Q: Which surface of the target, an HTH MarR-type domain-containing protein from Bacilli, does this nanobody cover?
Target: MTIENIRQFNRYYTRILGVFDKRVFNLDYSMIDMRILGEIARNKGTTANQLAKFMRMDRSYLSRIVNKLEKAGYILRENDPNDKRIFRLFLTDEGEALNRYIEEQSNKQILELLHSLETKEITQLETAMNTIETILGQVVPKEMEEN
Starting nanobody: QVQLQESGGGLVQAGGSLRLSCAASERTLIGYSIGWFRQGPGKEREFAAAIFPFSGKTYYADSVKGRFTISRDNDKNTVYLQMNSLKPDDTAVYYCAAARFGPLRGLVDESRYDYWGQGTQVTVSS

Folding the sequences together gives this model.
């Protein structure tokens, strides 16, 4: 019962999140592509290894996304000042602008989802989400660890 | 597919101004770098101006810098090229082009652009 209910929720909620969308907000980028951009925005100077670990992603797959976004001019690499073998990831100015556009479109999408809900229902939803984060945060960190 | 249509070309006297428009019919131009290119009589097509999709940063060929201004209006799905202080040497067919990717230097390279308009004639008389 418990395992089945969790799996059922996961199937439902991943559909709501649109994790299968290959062209988010009329861009030629997937949900995963834009999530990687956003994680670099939140974790400036991270490495591909740290990011792949945090995202629980295959390292080669993540590298292809990073390379695509770098070629497009949204990401840049800099050598670590203390270890020239380490490359740290940053957004370019255009990458920051794209990230802001994604955040704006995501906010609009969330507002549309909540449109027909009562204030009480929105509060209940937020409380439920906080409970999920608190419980699962004991097993999977919410934030990326420092170097 | 992005289908681009230029408009606003015509005949103008030297020292005059024109504004070219580039509109898309099937997809929004948001997310695309837009470049303007021109081809004068007996000349190769050359880069004139470009604008980045999100930051709005612009880049100009030296020959038009200070006289031409590229801008975009995402609400109208249109990119503009304002051309001031026109010279007879500005006489050309002007093309707009769209690219999904674009480091700034790459925007001068025609091969980076996936979609092209048909062109609009600008003629500057003496």
């Amino acid at each position: 019962m418990t395992i089945e209910n969790i799996r059922q929720f996961n199937r439902y909620y991943t559909r709501i999140l649109g994790v299968f969308d290959k062209r988010v907000f009329n861009l030629d980028y997937s949900m995963i592509d834009m999530r990687i951009l956003g994680e670099i925005a939140r974790n400036k100077g991270t490495t591909a290894n740290q990011l792949a670990k945090f995202m629980r992603m295959d390292r080669s797959y993540l590298s292809r996304i990073v390379n695509k976004l770098e070629k497009a001019g949204y990401i840049l690499r800099e050598n670590d000042p203390n270890d020239k073998r380490i490359f740290r990831l940053f957004l370019t100015d255009e990458g920051e602008a794209l990230n802001r556009y994604i955040e704006e479109q995501s906010n609009k999408q969330i507002l549309e989802l909540l449109h027909s809900l009562e204030t009480k229902e929105i509060t209940q939803l937020e409380t439920a989400m906080n409970t999920i984060e608190t419980i699962l945060g004991q097993v999977v960190p919410k934030e990326m660890e420092e170097n | 597919q992005v289908q681009l249509q230029e408009s606003g070309g015509g005949l103008v006297q030297a020292g005059g101004s024109l504004r070219l428009s580039c509109a898309a019919s099937e997809r929004t131009l948001i997310g695309y770098s837009i470049g303007w290119f021109r081809q004068g009589p007996g000349k190769e097509r050359e880069f004139a101006a470009a604008i980045f999709p999100f930051s709005g940063k612009t880049y100009y060929a030296d020959s038009v810098k200070g006289r031409f201004t590229i801008s975009r209006d995402n609400d109208k799905n249109t990119v503009y090229l304002q051309m001031n202080s026109l010279k007879p040497d500005d006489t050309a067919v002007y093309y707009c082009a769209a690219a999904r990717f674009g480091p700034l230097r790459g925007l001068v390279d025609e091969s980076r652009y996936d979609y092209w308009g048909q062109g609009t004639q600008v003629t500057v008389s003496s």

A: It covers a helical patch including Ala72, Tyr74, Asp93, Glu94, Ala97, Leu98 and Tyr101, and a loop carrying Asn26 and Asp28. Numbering is sequential along each chain, not by an antibody scheme. All structures and binding changes here are computed, not measured.

Q: Binder Pro53 rests on target Glu94, and binder Arg100 forms a salt bridge with target Asp28. Would a P53L, R100G mutant be preferred over the starting baseline?

A: No, the baseline is predicted to bind far better. The mutant has no reliable pose. Losing proline's rigidity or the salt bridge could be responsible.

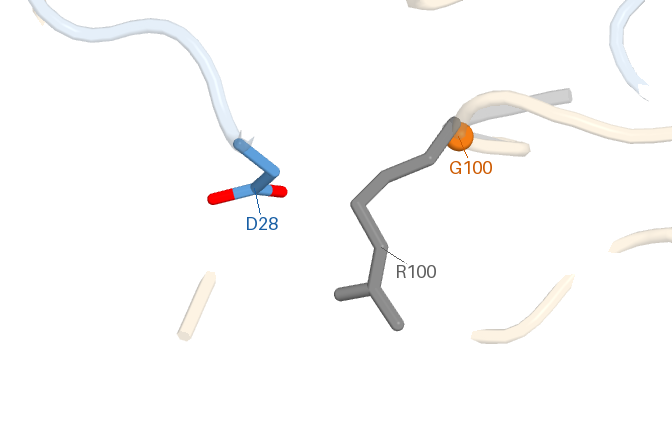
R100G near target Asp28, laid onto the earlier design's pose, with the old side chain gray, the new one orange and target residues blue. Dashes in these pictures mark polar contacts in a single prediction; the description keeps to bonds found in a majority of the models.

Q: Binder Phe54 lies against target Tyr74, Glu94, Ala97, Leu98 and Tyr101, and binder Phe101 against target Ala72. Do F54Y and F101Y undermine the baseline?

A: Yes, severely, in the prediction, leaving no dependable placement. Each adds a hydroxyl at a largely nonpolar contact, and either might be costly.

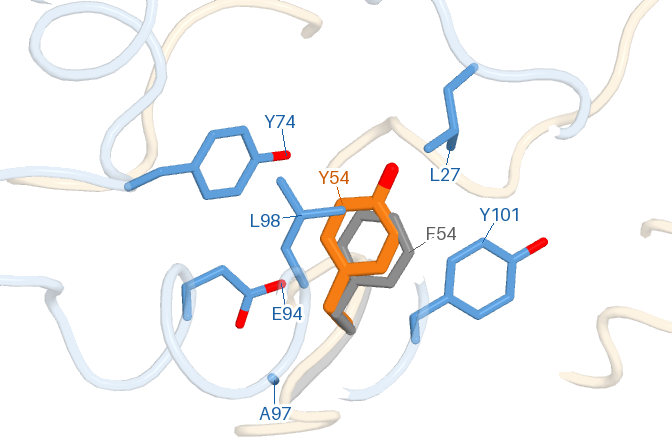
F54Y with target Tyr74, Ala97, Leu98 and Tyr101.

Q: Binder Ile30, in CDR1, leans on target Tyr101. Is I30V expected to increase affinity?

A: No change is expected. Valine keeps the contact, and binder Phe54 gains one with target Leu27. Isoleucine's extra carbon seems dispensable.

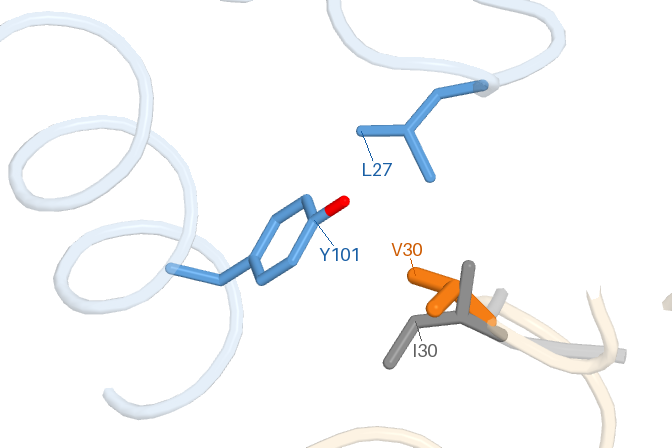
I30V with target Leu27 and Tyr101.

Q: Binder Tyr32 grazes target Asp28, and binder Phe52 sits against target Glu94. What would you anticipate from Y32L with F52L?

A: A predicted improvement, making this the baseline. Leu32 has no stable contact, while Leu52 still meets Glu94. Binder Phe54 trades its packing on Glu94 for target Leu27, and binder Arg100 loosens from Asp28. Smaller side chains may let the loops settle differently.

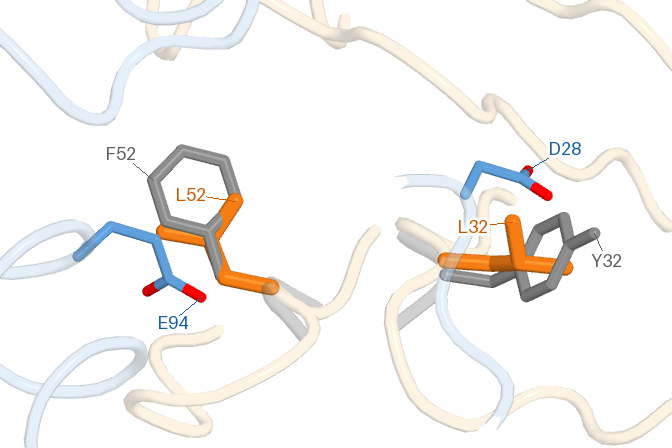
F52L and Y32L with target Asp28 and Glu94.

Q: Binder Phe54 now nestles among target Leu27, Tyr74, Ala97, Leu98 and Tyr101. In which direction does F54Y alone push binding?

A: Sharply downward, by prediction, with no convincing pose. The added hydroxyl is enough, probably because this hydrophobic pocket lacks room or a hydrogen-bonding partner for it.

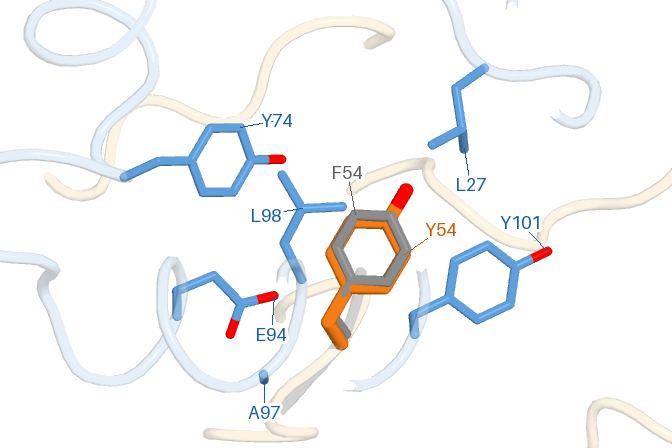
F54Y with target Leu27, Tyr74, Ala97, Leu98 and Tyr101.

Q: Binder Ser55 hydrogen-bonds to target Glu94 through both backbone and side chain. Is the effect of S55R positive, negative or null?

A: The computed effect is strongly negative, and the binder's placement becomes uncertain. Arginine would complement the nearby acids in charge, but is probably too long for this spot.

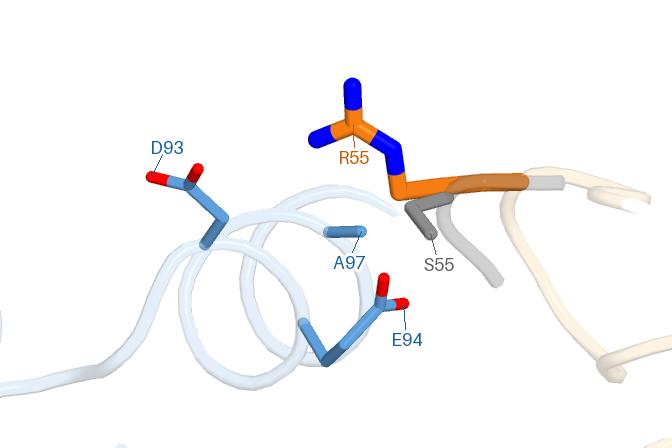
S55R with target Asp93, Glu94 and Ala97.

Q: Binder Arg27 pairs with target Asp28, close to the like-charged target Arg23, and binder Ile30 touches target Tyr101. Would R27N with I30E be preferred?

A: No, the prediction heavily favors the baseline, and no trustworthy pose emerges. Removing a salt bridge and putting charge against an aromatic ring are both plausible causes.

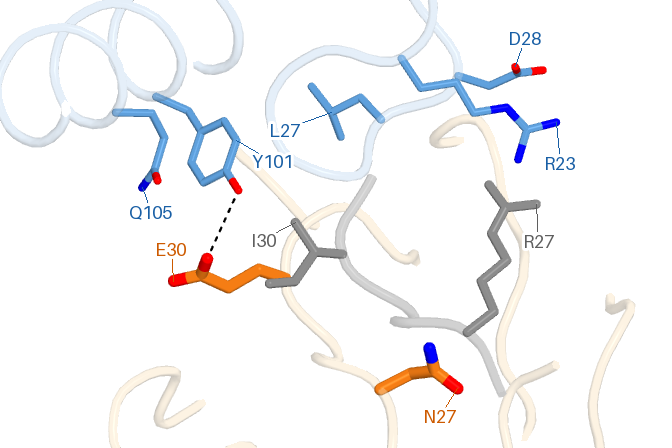
I30E and R27N with target Arg23, Asp28 and Tyr101.

Q: Binder Phe54 fills its pocket and makes a backbone hydrogen bond to target Glu94, while binder Phe101 contacts target Asp28, Tyr29 and Ala72. Do F54P and F101L undermine this?

A: Yes, the modelled loss is large, with no settled pose. Both rings are gone, and proline lacks a backbone NH to donate, but their separate costs are unknown.

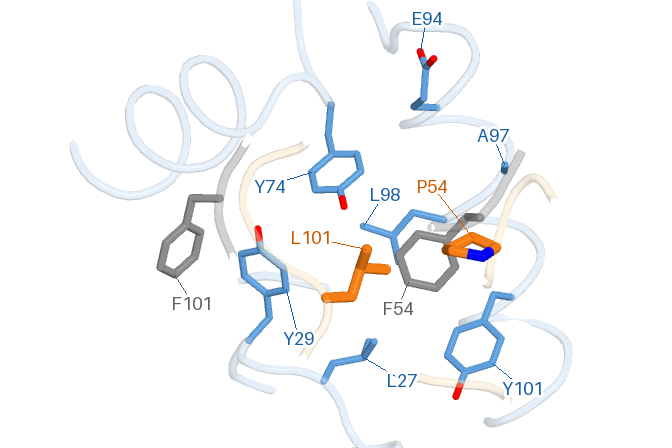
F54P and F101L with target Tyr29, Tyr74, Glu94, Leu98 and Tyr101.

Q: Binder Ser55 bonds to target Glu94, and binder Gly102 skims target Ala72 and Gly73. Should S55A with G102S increase affinity?

A: No, a decrease is expected. Ala55 keeps the backbone bond and rests on Glu94, as does binder Phe54, while Ser102 gains a backbone bond to Ala72. The lost hydroxyl bond at binder position 55 may outweigh these gains.

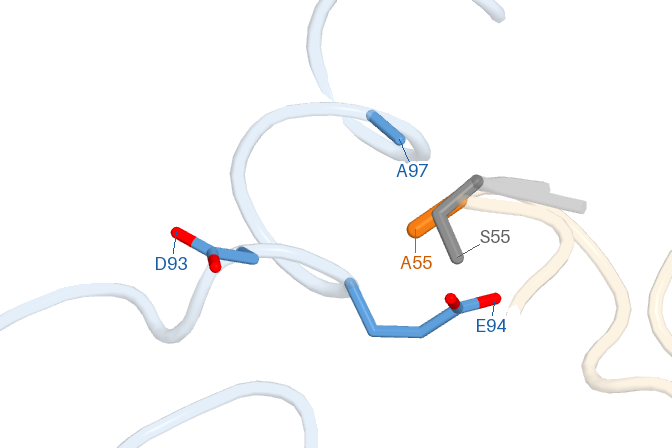
S55A with target Asp93, Glu94 and Ala97.

Q: In this baseline, binder Arg100 only brushes target Asp28, as binder Gly102 does target Ala72 and Gly73. What would you anticipate from R100G with G102R?

A: A predicted decline. Neither new residue holds a contact, and binder Phe101 leaves target Tyr29. Relocating the glycine may reshape CDR3 unfavorably.

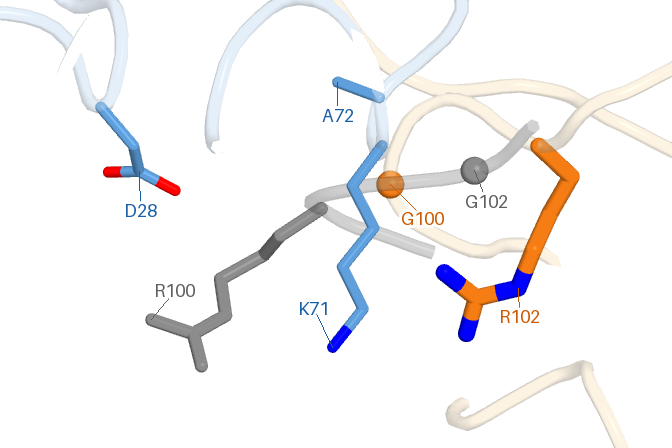
G102R and R100G with target Asp28, Lys71 and Ala72.

Q: Binder Phe54 occupies the pocket, and binder Pro103 lightly touches target Lys71 and Ala72. Which way do F54M and P103S push binding?

A: Downward, in the model. Met54 keeps most pocket contacts, exchanging target Leu27 for Glu94. Ser103 just reaches Ala72, and binder Thr28 gains packing on target Asn26. Flexible methionine may fill the pocket less well than a ring, though the serine could also contribute.

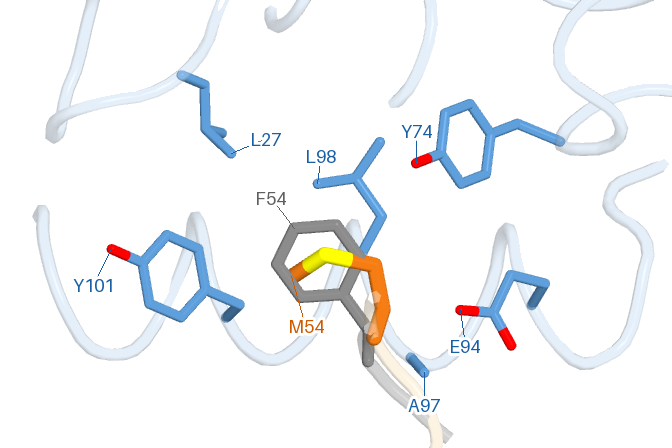
F54M with target Tyr74, Glu94, Ala97, Leu98 and Tyr101.

Q: Binder Pro103 remains at the edge of target Lys71 and Ala72. Is the effect of P103N positive, negative or null?

A: Positive, as computed, so it joins the baseline. Asn103 itself hardly meets Ala72, but binder Gly102 gains a backbone-to-backbone hydrogen bond with it. Binder Phe54 and Arg100 regain packing on target Glu94 and Asp28 respectively, while binder Phe101 loses target Tyr29. The benefit is probably indirect, through a loop shape that asparagine favors.

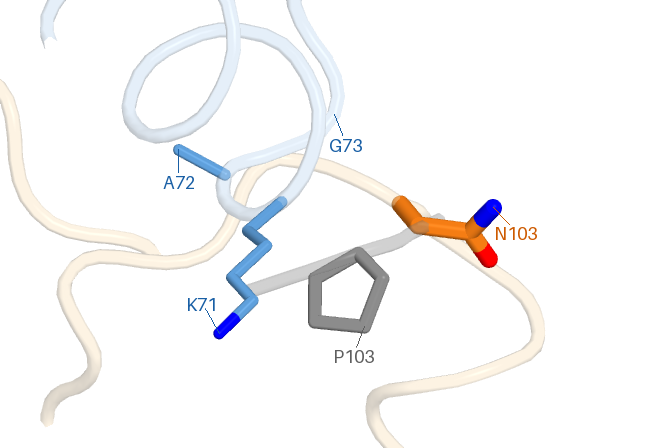
P103N with target Lys71, Ala72 and Gly73.

Q: Binder Ser55 hydrogen-bonds to target Glu94, and binder Lys57 forms a salt bridge with target Asp93. Would S55L with K57N be preferred?

A: No, the baseline is predicted to bind much better. Leu55 keeps the backbone bond and contacts Asp93, Glu94 and target Ala97, but Asn57 finds no lasting partner, and binder Phe54 loses target Leu27. Nonpolar packing seems a poor replacement for two polar links to these acids.

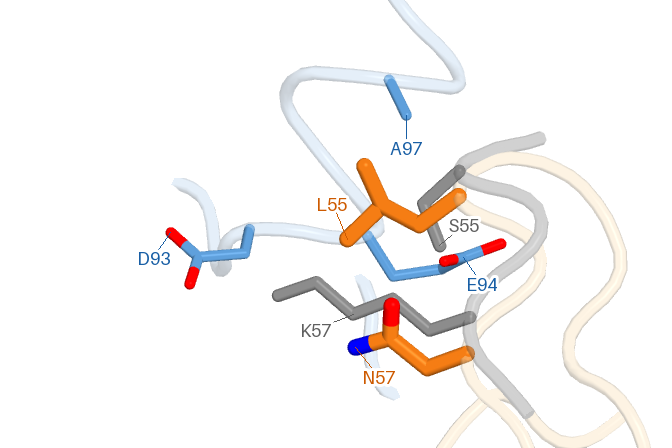
S55L and K57N with target Asp93, Glu94 and Ala97.

Q: Binder Leu32 now grazes target Asp28. Does the reversion L32Y undermine the baseline?

A: No, it keeps pace in the prediction, and leucine stays. Tyr32 hydrogen-bonds to Asp28, perhaps gaining little over bonding to water. This suggests that F52L drove the earlier paired gain, although the background has since changed.

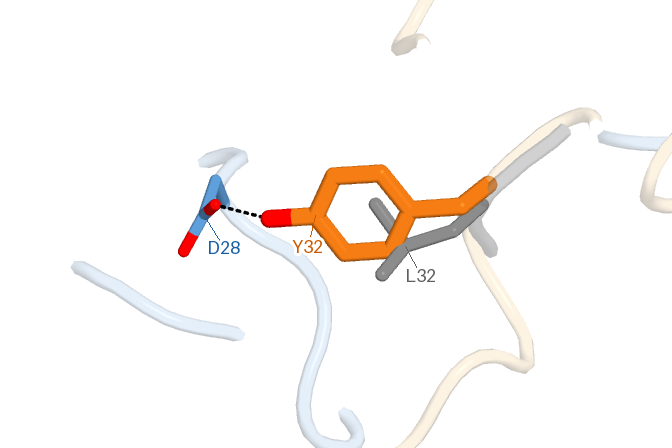
L32Y with target Asp28.

Q: Binder Ser55 bonds to target Glu94, and binder Arg100 lies against target Asp28 in a salt bridge. Are S55T and R100N expected to increase affinity?

A: Yes, an increase is expected, and both enter the baseline. Thr55 keeps both hydrogen bonds and adds packing on Glu94, plausibly through its methyl group. Asn100 packs against Asp28 and hydrogen-bonds to it, so a charge there appears unnecessary. Neither substitution can be credited alone.

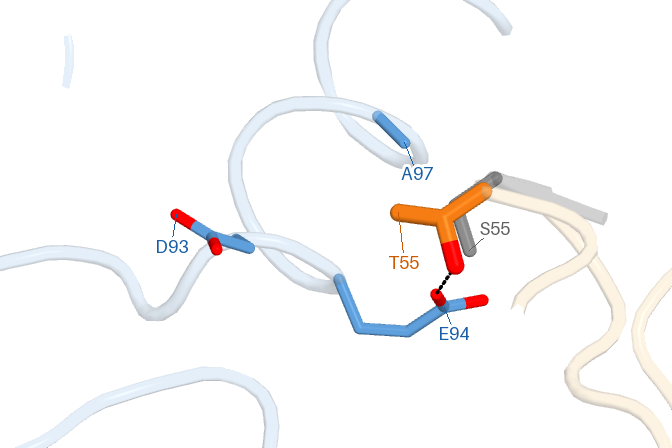
S55T with target Asp93, Glu94 and Ala97.

Q: Binder Thr28 rests on target Asn26. What would you anticipate from T28S?

A: Essentially no predicted change, so threonine stays. Serine makes only faint contact with Asn26, suggesting that this packing contributes little.

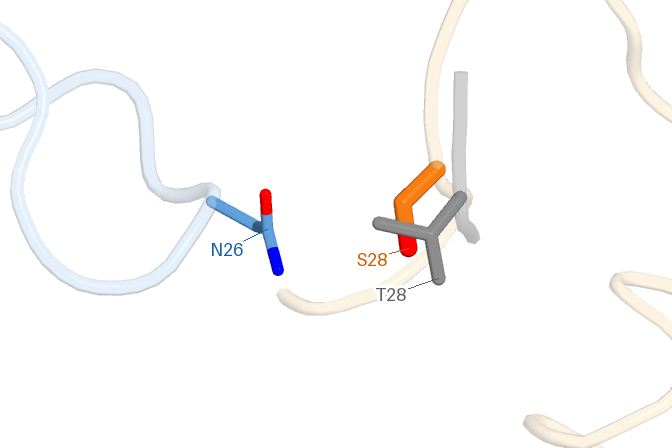
T28S with target Asn26.

Q: Binder Leu52 sits against target Glu94, and binder Asn103 skims target Ala72. Which way do L52K and N103I push binding?

A: Steeply downward, by prediction. Lys52 touches Glu94 without forming a salt bridge, Ile103 still only skims Ala72, and binder Phe54 loses its packing on Glu94. An unpaired charge or an altered CDR3 shape might be responsible, but the contacts hardly explain so large a drop.

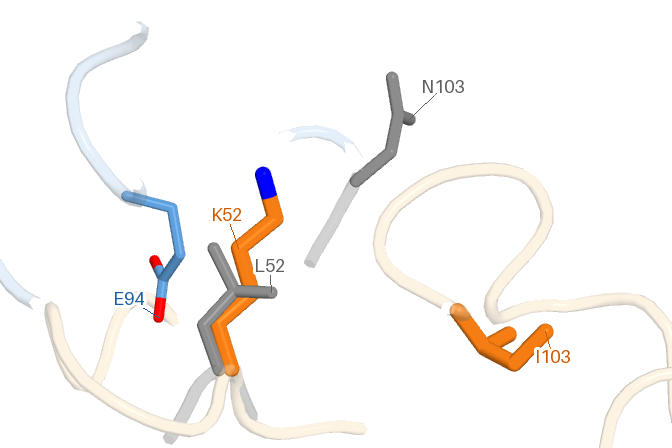
L52K and N103I with target Glu94.

Q: Starting again from binder Leu52 against target Glu94, is the effect of L52E positive, negative or null?

A: The modelled effect is strongly negative. Glu52 brings a like charge close to Glu94, and binder Phe101 loses target Ala72. Repulsion probably shifts the binder.

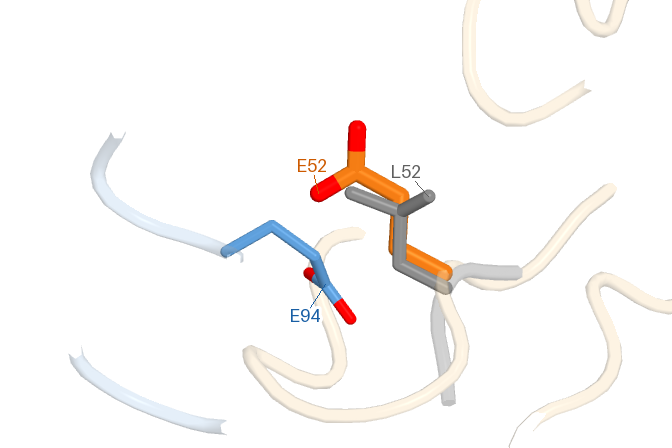
L52E with target Glu94.

Q: Which design is best overall?

A: The baseline carrying Y32L, F52L, S55T, R100N and P103N. It has a confidently modelled interface and is predicted to bind far better than the start.
Final nanobody: QVQLQESGGGLVQAGGSLRLSCAASERTLIGLSIGWFRQGPGKEREFAAAILPFTGKTYYADSVKGRFTISRDNDKNTVYLQMNSLKPDDTAVYYCAAANFGNLRGLVDESRYDYWGQGTQVTVSS

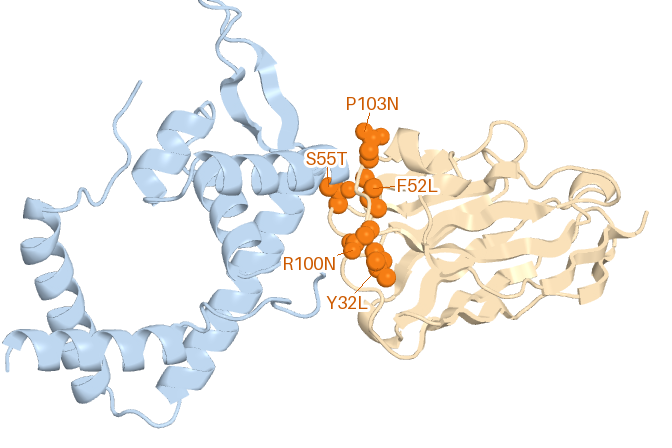
The whole final complex, with the target pale blue, the binder pale orange and side chains that differ from the start as orange spheres.

Q: What does this target want from a binder?

A: The predictions favor an interface centered on CDR2. Binder position 54 suits phenylalanine, set among target Tyr74, Ala97, Leu98 and Tyr101. Around target Glu94, they favor leucine at binder position 52 and a small hydroxyl-bearing residue at 55. The best design also keeps binder Pro53, and binder Lys57 paired with target Asp93.

On the flanks, target Asp28 is met by binder Arg27 and Asn100, and target Tyr101 by isoleucine or valine at binder position 30. Near target Ala72, the favored binder sequence is Phe101, Gly102 and Asn103, allowing a backbone hydrogen bond. Binder positions 28 and 32 tolerate the alternatives tried.

The predictions most clearly disfavor tyrosine at binder position 54, arginine at 55 and glutamate at 52. Lysine at 52 is also suspect, though seen only in a double mutant, so an acidic surface is no guarantee that added positive charge will help.